# Mutational analysis of a minibinder against a mycobacterial GIY-YIG domain protein

The surface covered by the binder spanned several helices, strands and loops of a GIY-YIG catalytic domain-containing protein from Mycobacteriaceae. It mixed charged, polar and hydrophobic side chains. The binder was a helical miniprotein of 64 residues. Structures and effects on binding were all derived from computer models of the complex, and none was measured.

Target sequence: MDAVARVLAGLSAARSQLADLNAPAAPGVYAFFLRDPGALPGLDESADGIVYIGLSTNLAQRDVDTHFRAGQSGFSTLRRTLGALLIADLGLQPRPRGFGASDSNYRSYRFDEAGEERRSAWMRGHLDVAVQPVADPKQLERALVAIARPPLNLTLWANPDAAAIKAARKACVAAARAAENR

Starting binder sequence: NKEEEIKELFKFILEDLGKLDKFKDFEKSFKKFLKYFKKNSGFDDDIDDEEMERYVKEFLSENQ

Predicted complex (target, then binder):
Amino acid sequence: MDAVARVLAGLSAARSQLADLNAPAAPGVYAFFLRDPGALPGLDESADGIVYIGLSTNLAQRDVDTHFRAGQSGFSTLRRTLGALLIADLGLQPRPRGFGASDSNYRSYRFDEAGEERRSAWMRGHLDVAVQPVADPKQLERALVAIARPPLNLTLWANPDAAAIKAARKACVAAARAAENR
Amino acid sequence: NKEEEIKELFKFILEDLGKLDKFKDFEKSFKKFLKYFKKNSGFDDDIDDEEMERYVKEFLSENQ
């Protein structure tokens, strides 16, 4: 087993709920795993249950935790993707980010306040997490994504669902724009 | 214009990561990021949100 495959297996073996995660204050990679098969509508699941790999400059900081927080402002493509995929199941209503008329206000949409809480609760209920500290997380992230081919990573591998996911997010952008005009 | 859009996205991503207030001179940091972005991406292409988020995180990991 090569070194990258060994790291992937170690992540899978160490996965836990976010509340049980004890991440060090170090750079590294993190992975999310789908706890229950079939919980993500319309996506082919990987054999290992892994759905997302990311990097962090400090694993103890907001990078991992931010994905789970309700009402978090900012630019998380994972949160927007999960919201777009779960929009019907969770009754989510896309909204503008909250500023001006620039395209980023809608491109970086959020959901209604209660919907943001339902999405974060969904993530806590359906996702496990594991981390791997490493001094140079960029190279490790790229190598892990190439092997694991996670369905929610839209870069670093040729994801067959990327176009459909981006279309679902564009629908959320349009809905956020329409909500402001009402 | 595209540079202003990239700057706005850079700022939003930094806020989301809790890193915005760690930069003494945002304009100088953005100029460094813009150089990194142009070197590593097709600047003329439409901005891809996943790639932008990844480039900002990579930039931060390399520039502490």

In each round, a script mutated the working design, meaning the best binder so far, and the variant was compared with it.

## 1. E53Q

Binder E53, in helix 3, lay against target F75 and hydrogen-bonded to both the side chain and backbone of target T77. Replacing it with glutamine gave a predicted loss, and the mutation was dropped.

The variant could not be placed on the target with confidence. Glutamine is about the size of glutamate but exchanges a charged oxygen for an amide donor, so the site probably depended on the carboxylate as a hydrogen-bond acceptor.

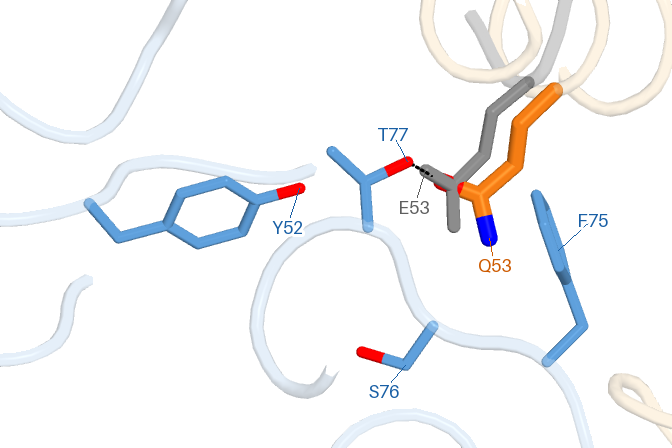
E53Q beside target Y52, F75, S76 and T77, with the old side chain in gray, the new one in orange and target residues in blue. Here and below, any dashes link polar atoms that lie close in one sampled model; the text counts only contacts that most of the models share.

## 2. E53K

The same glutamate, with its contacts to target F75 and T77, was next changed to lysine. This was predicted to be severely damaging, and E53 stayed.

Again no reliable binding arrangement emerged. Lysine cannot accept hydrogen bonds through its side chain, and it brings positive charge toward a target face already rich in arginine. Either could have contributed.

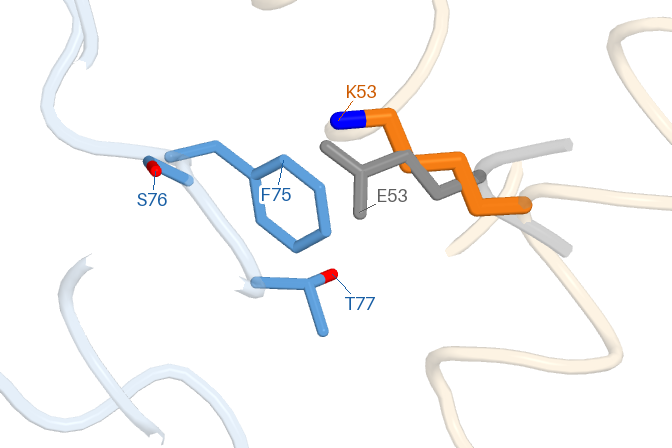
E53K with target F75, S76 and T77.

## 3. E15G/E53R

Binder E15, in helix 1, had no consistent target contact and became glycine, while E53, at target F75 and T77, became arginine. By the model, the double mutant was far less likely to bind, and it was discarded.

Its position on the target was uncertain. Arginine, like glutamine and lysine, removed the carboxylate at position 53, which may have been enough. Glycine can also destabilize a helix, however, and the effects could not be separated.

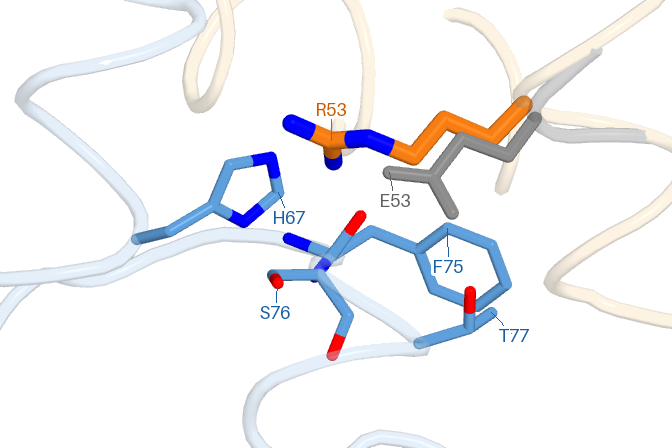
E53R, overlaid on the working design's pose, with target H67, F75, S76 and T77.

## 4. E62Y

Near the end of helix 3, binder E62 formed a salt bridge with target K138. The tyrosine variant underperformed in silico and was not kept.

The model gave no trustworthy placement from which to read new contacts. A bulky, neutral ring cannot replace an ion pair, which suggested that the charge at this end of the helix helped position the binder.

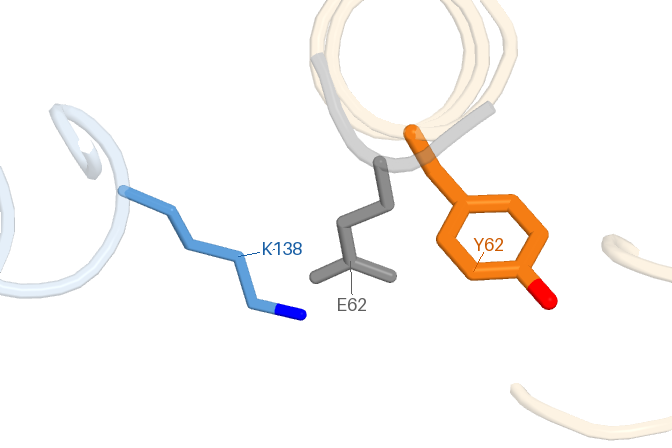
E62Y with target K138.

## 5. L9E

Binder L9, in helix 1, rested against target F75. Glutamate here was predicted to be tolerated but offered no advantage, so leucine remained.

E9 only grazed target S104 and R107, and binder E53 also lost its packing with F75. Meanwhile, binder F12 gained contact with target S104 and a backbone hydrogen bond with target R97, and binder E15 formed a salt bridge with R97. These gains may have offset the lost hydrophobic contact.

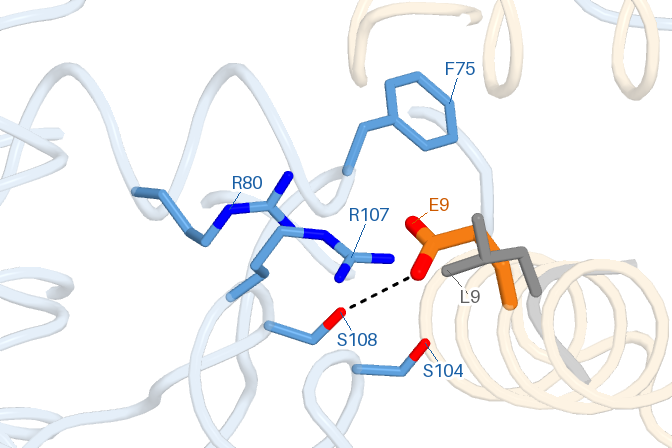
L9E with target F75, R80, S104, R107 and S108.

## 6. D48E

Binder D48, in the loop before helix 3, was paired with target K166. Lengthening it to glutamate left predicted binding essentially unchanged, and the working design kept D48.

E48 preserved the salt bridge. Elsewhere, binder E53 gained packing with target T77, and binder Q64 with target T57. A flexible lysine facing a loop could plausibly accommodate an acid of either length.

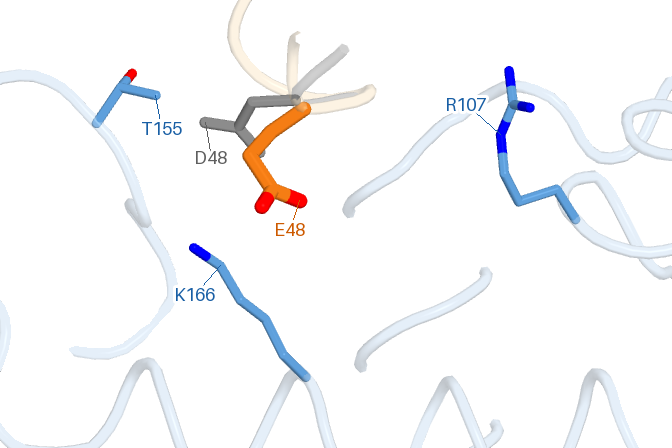
D48E with target R107, T155 and K166.

## 7. F12Y

In helix 1, binder F12 made only slight contact with target F99 and S108. The change to tyrosine was neutral in silico and was not adopted.

Y12 lay against target R97 and S104, and binder E15 paired with R97. Binder E53 gained packing with target T77 but lost it with F75. There appeared to be room for the added hydroxyl, although the rearranged contacts brought no net benefit.

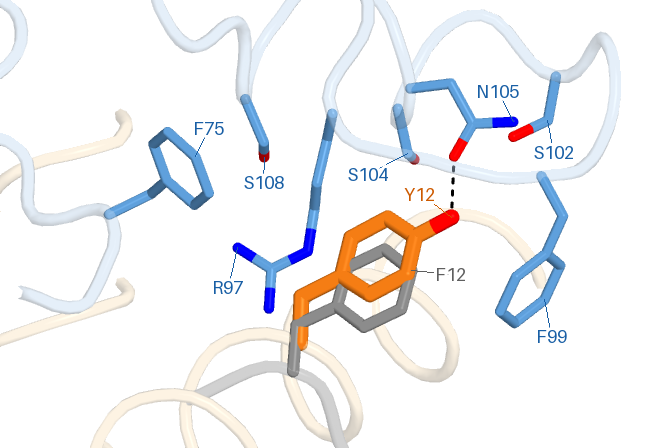
F12Y with target F75, R97, F99, S102, S104, N105 and S108.

## 8. E8N

Binder E8, also in helix 1, hydrogen-bonded to target S104. Asparagine produced a predicted gain, and this variant became the working design.

N8 hydrogen-bonded to target S102 as well as S104. Binder F12 settled against S104, and binder E15 formed a salt bridge with target R97. A short amide that both donates and accepts hydrogen bonds may have suited these serines better than a long acid. The F12 and E15 contacts were unlikely to be the whole explanation, since they had also appeared with L9E.

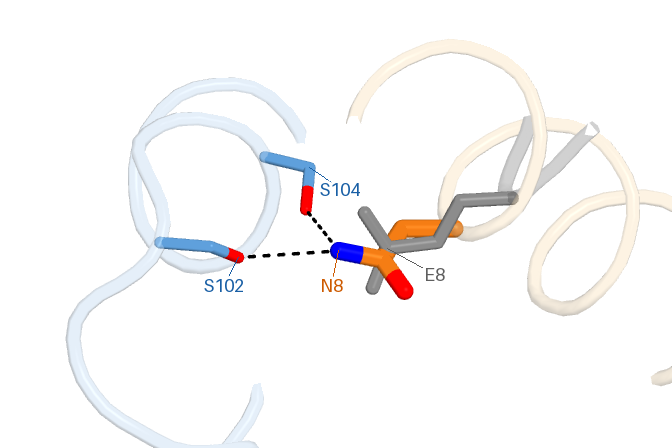
E8N with target S102 and S104.

## 9. I13Y

In the new working design, binder I13 in helix 1 lightly brushed target F75. Mutation to tyrosine caused a large predicted loss, and isoleucine was retained.

The variant had no dependable modelled pose, and so light a contact did not by itself explain the size of the effect. The larger ring, with its polar tip, may have crowded F75 or disturbed the packing of the binder's own helices.

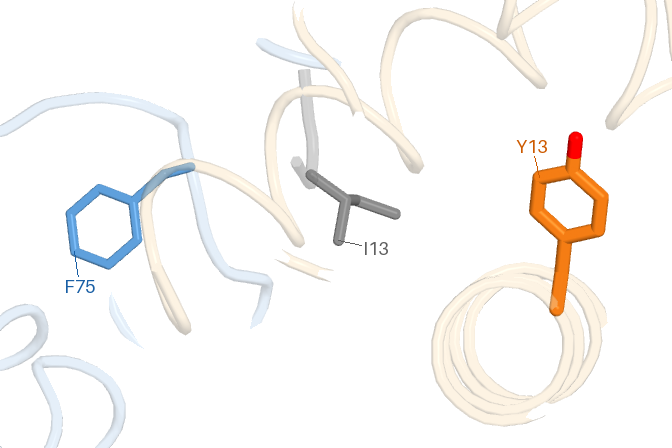
I13Y, overlaid on the working design's pose, with target F75.

## 10. E50D/S61L

Both positions lay in helix 3. Binder E50 sat against target T77 and L154 and formed a salt bridge with target R169, while binder S61 scarcely reached target T57. The double mutant outperformed the working design in silico, and both mutations were carried forward.

D50 kept the glutamate's contacts and added a hydrogen bond to T77. L61 lay against target T57 and P137. Packing also appeared between binder I47 and target R107, and between binder E51 and target T155. The shorter acid may have fitted more closely, and leucine may have covered surface that serine left open, but neither mutation was tested alone.

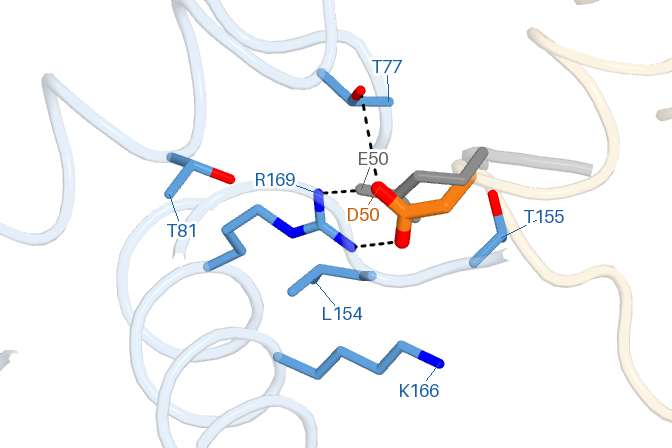
E50D with target T77, T81, L154, T155, K166 and R169.

## 11. D50Y

The newly installed binder D50, which contacted target T77, L154 and R169, was changed to tyrosine. The model made this variant much less likely to bind, and D50 stayed.

Y50 touched target Y52, T77, L154 and T155 and hydrogen-bonded to target N153, but the R169 salt bridge and T77 hydrogen bond were gone. Binder F12 shifted from target R97, S104 and S108 to F75, and binder Y36 gained a hydrogen bond to target K138. Extra packing apparently could not replace the charge that both glutamate and aspartate had supplied, and the ring may also have shifted the binder.

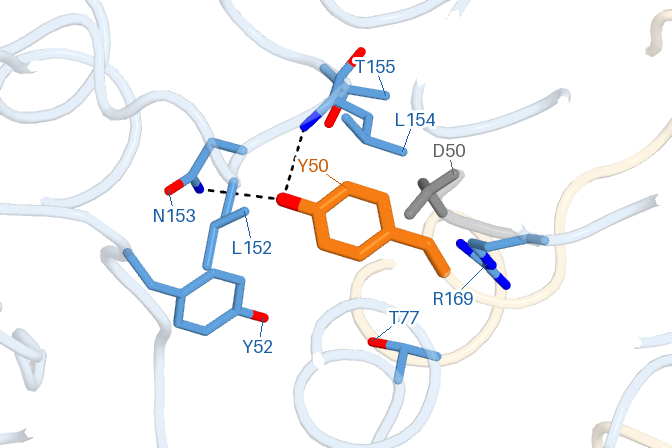
D50Y with target Y52, T77, L152, N153, L154, T155 and R169.

## 12. K57I

Binder K57, in helix 3, lay along target L55 and hydrogen-bonded to target Y30. Isoleucine was predicted to be advantageous and entered the working design.

I57 gave up the hydrogen bond but contacted both L55 and target F75. Binder L17 also reached F75, binder D49 gained packing with target R80, and binder D16 moved from target S73 to Q72. A branched hydrocarbon probably suited the patch formed by L55 and F75 better than a charged lysine.

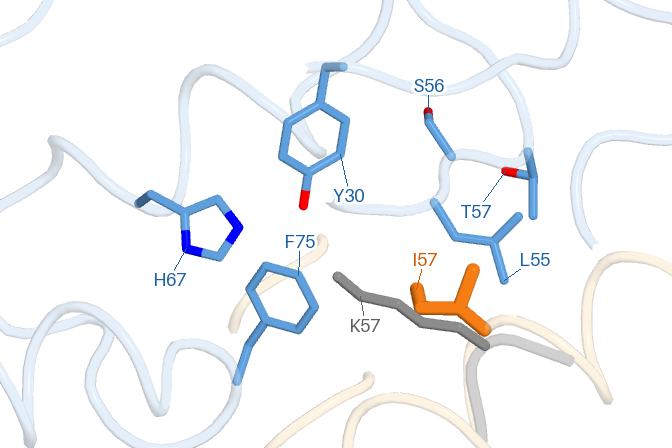
K57I with target Y30, L55, S56, T57, H67 and F75.

## 13. E15L

By this stage, binder E15 in helix 1 held a salt bridge with target R97. Leucine gave a predicted loss and was rejected.

L15 made no lasting target contact. The hydrogen bond from binder N8 to target S104 also disappeared, as did binder D16's packing with target Q72 and G74. The salt bridge, absent from the starting design, now seemed to help hold helix 1 in place.

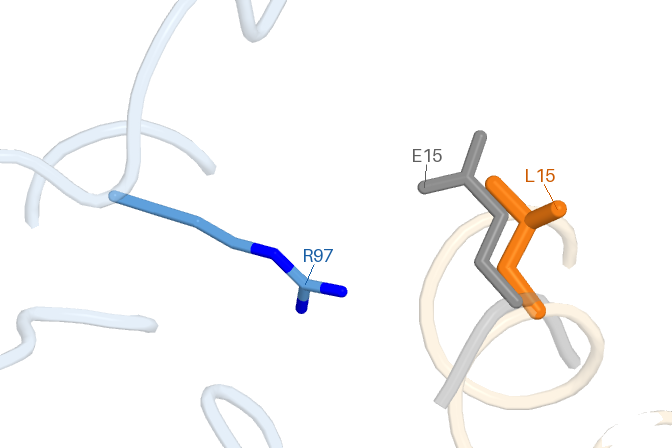
E15L with target R97.

## 14. D46E

Binder D46, in the loop before helix 3, had no persistent contact with the target. The glutamate variant was less likely to bind, by the model, and D46 was kept.

E46 did not engage the target either, so direct contacts did not explain the result. Packing was lost between binder D16, L17 and D49 and target Q72, D63 and R80, respectively. An altered loop conformation was one possible cause.

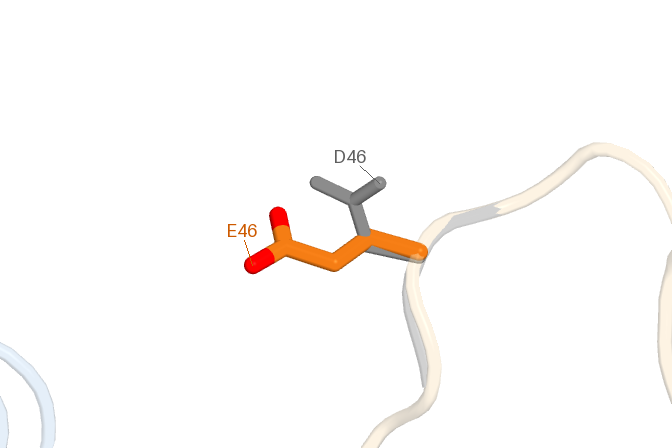
D46E, with no target residue near enough to be drawn.

## 15. F12Y/K19E

Binder F12 now lay against target R97 and S104, and binder K19, in the loop after helix 1, hydrogen-bonded to target Q61. Together, the mutations were predicted to be damaging, and neither was retained.

Y12 kept that packing, reached target S108 and made a backbone hydrogen bond with R97, while binder N8 gained a hydrogen bond to target S102. E19, however, made only glancing contact with target T57 and Q61. Binder I13, D16 and L17 lost packing with target F75, Q72 and D63, respectively. The neutral result for F12Y in round 7 cast suspicion on K19E, but that test used an earlier design, so the cause remained uncertain.

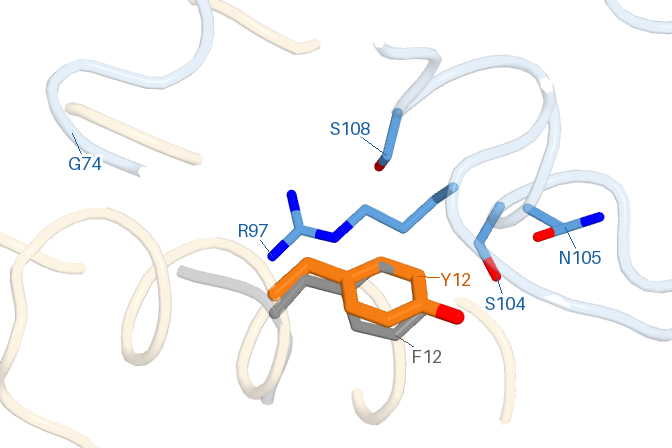
F12Y with target G74, R97, S104, N105 and S108.

## Final design and interface preferences

The best design was that of round 12, carrying E8N/E50D/K57I/S61L. It far outperformed the starting binder in silico, and its interface was modelled with confidence.

Final binder sequence: NKEEEIKNLFKFILEDLGKLDKFKDFEKSFKKFLKYFKKNSGFDDDIDDDEMERYVIEFLLENQ

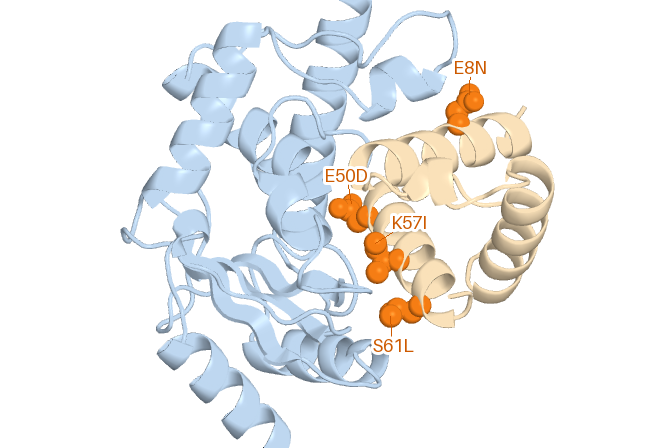
The final complex, with the target in pale blue, the binder in pale orange and side chains that differ from the start as orange spheres.

The predictions favored acidic side chains along helix 3 and the preceding loop. Binder E53 at target T77 accepted none of the replacements tried. Position 50 favored an acid facing target R169, E62 paired with target K138, and either acid served at position 48 opposite target K166. Binder D49 and E58 also formed salt bridges, with target R80 and R107 and with R142, respectively, but were never mutated.

Aliphatic side chains were favored around target L55 and F75, notably binder I57 and I13. Binder L61 extended this cover to target P137, although its benefit was seen only together with E50D. On helix 1, the models preferred a short amide at position 8 near target S104 and an acid at position 15 facing target R97, while positions 9 and 12 were more permissive.

The predictions argued against removing the carboxylate at binder position 53, placing tyrosine at 13, 50 or 62, and exchanging E15 for leucine. They also favored leaving D46 and, less certainly, K19 unchanged.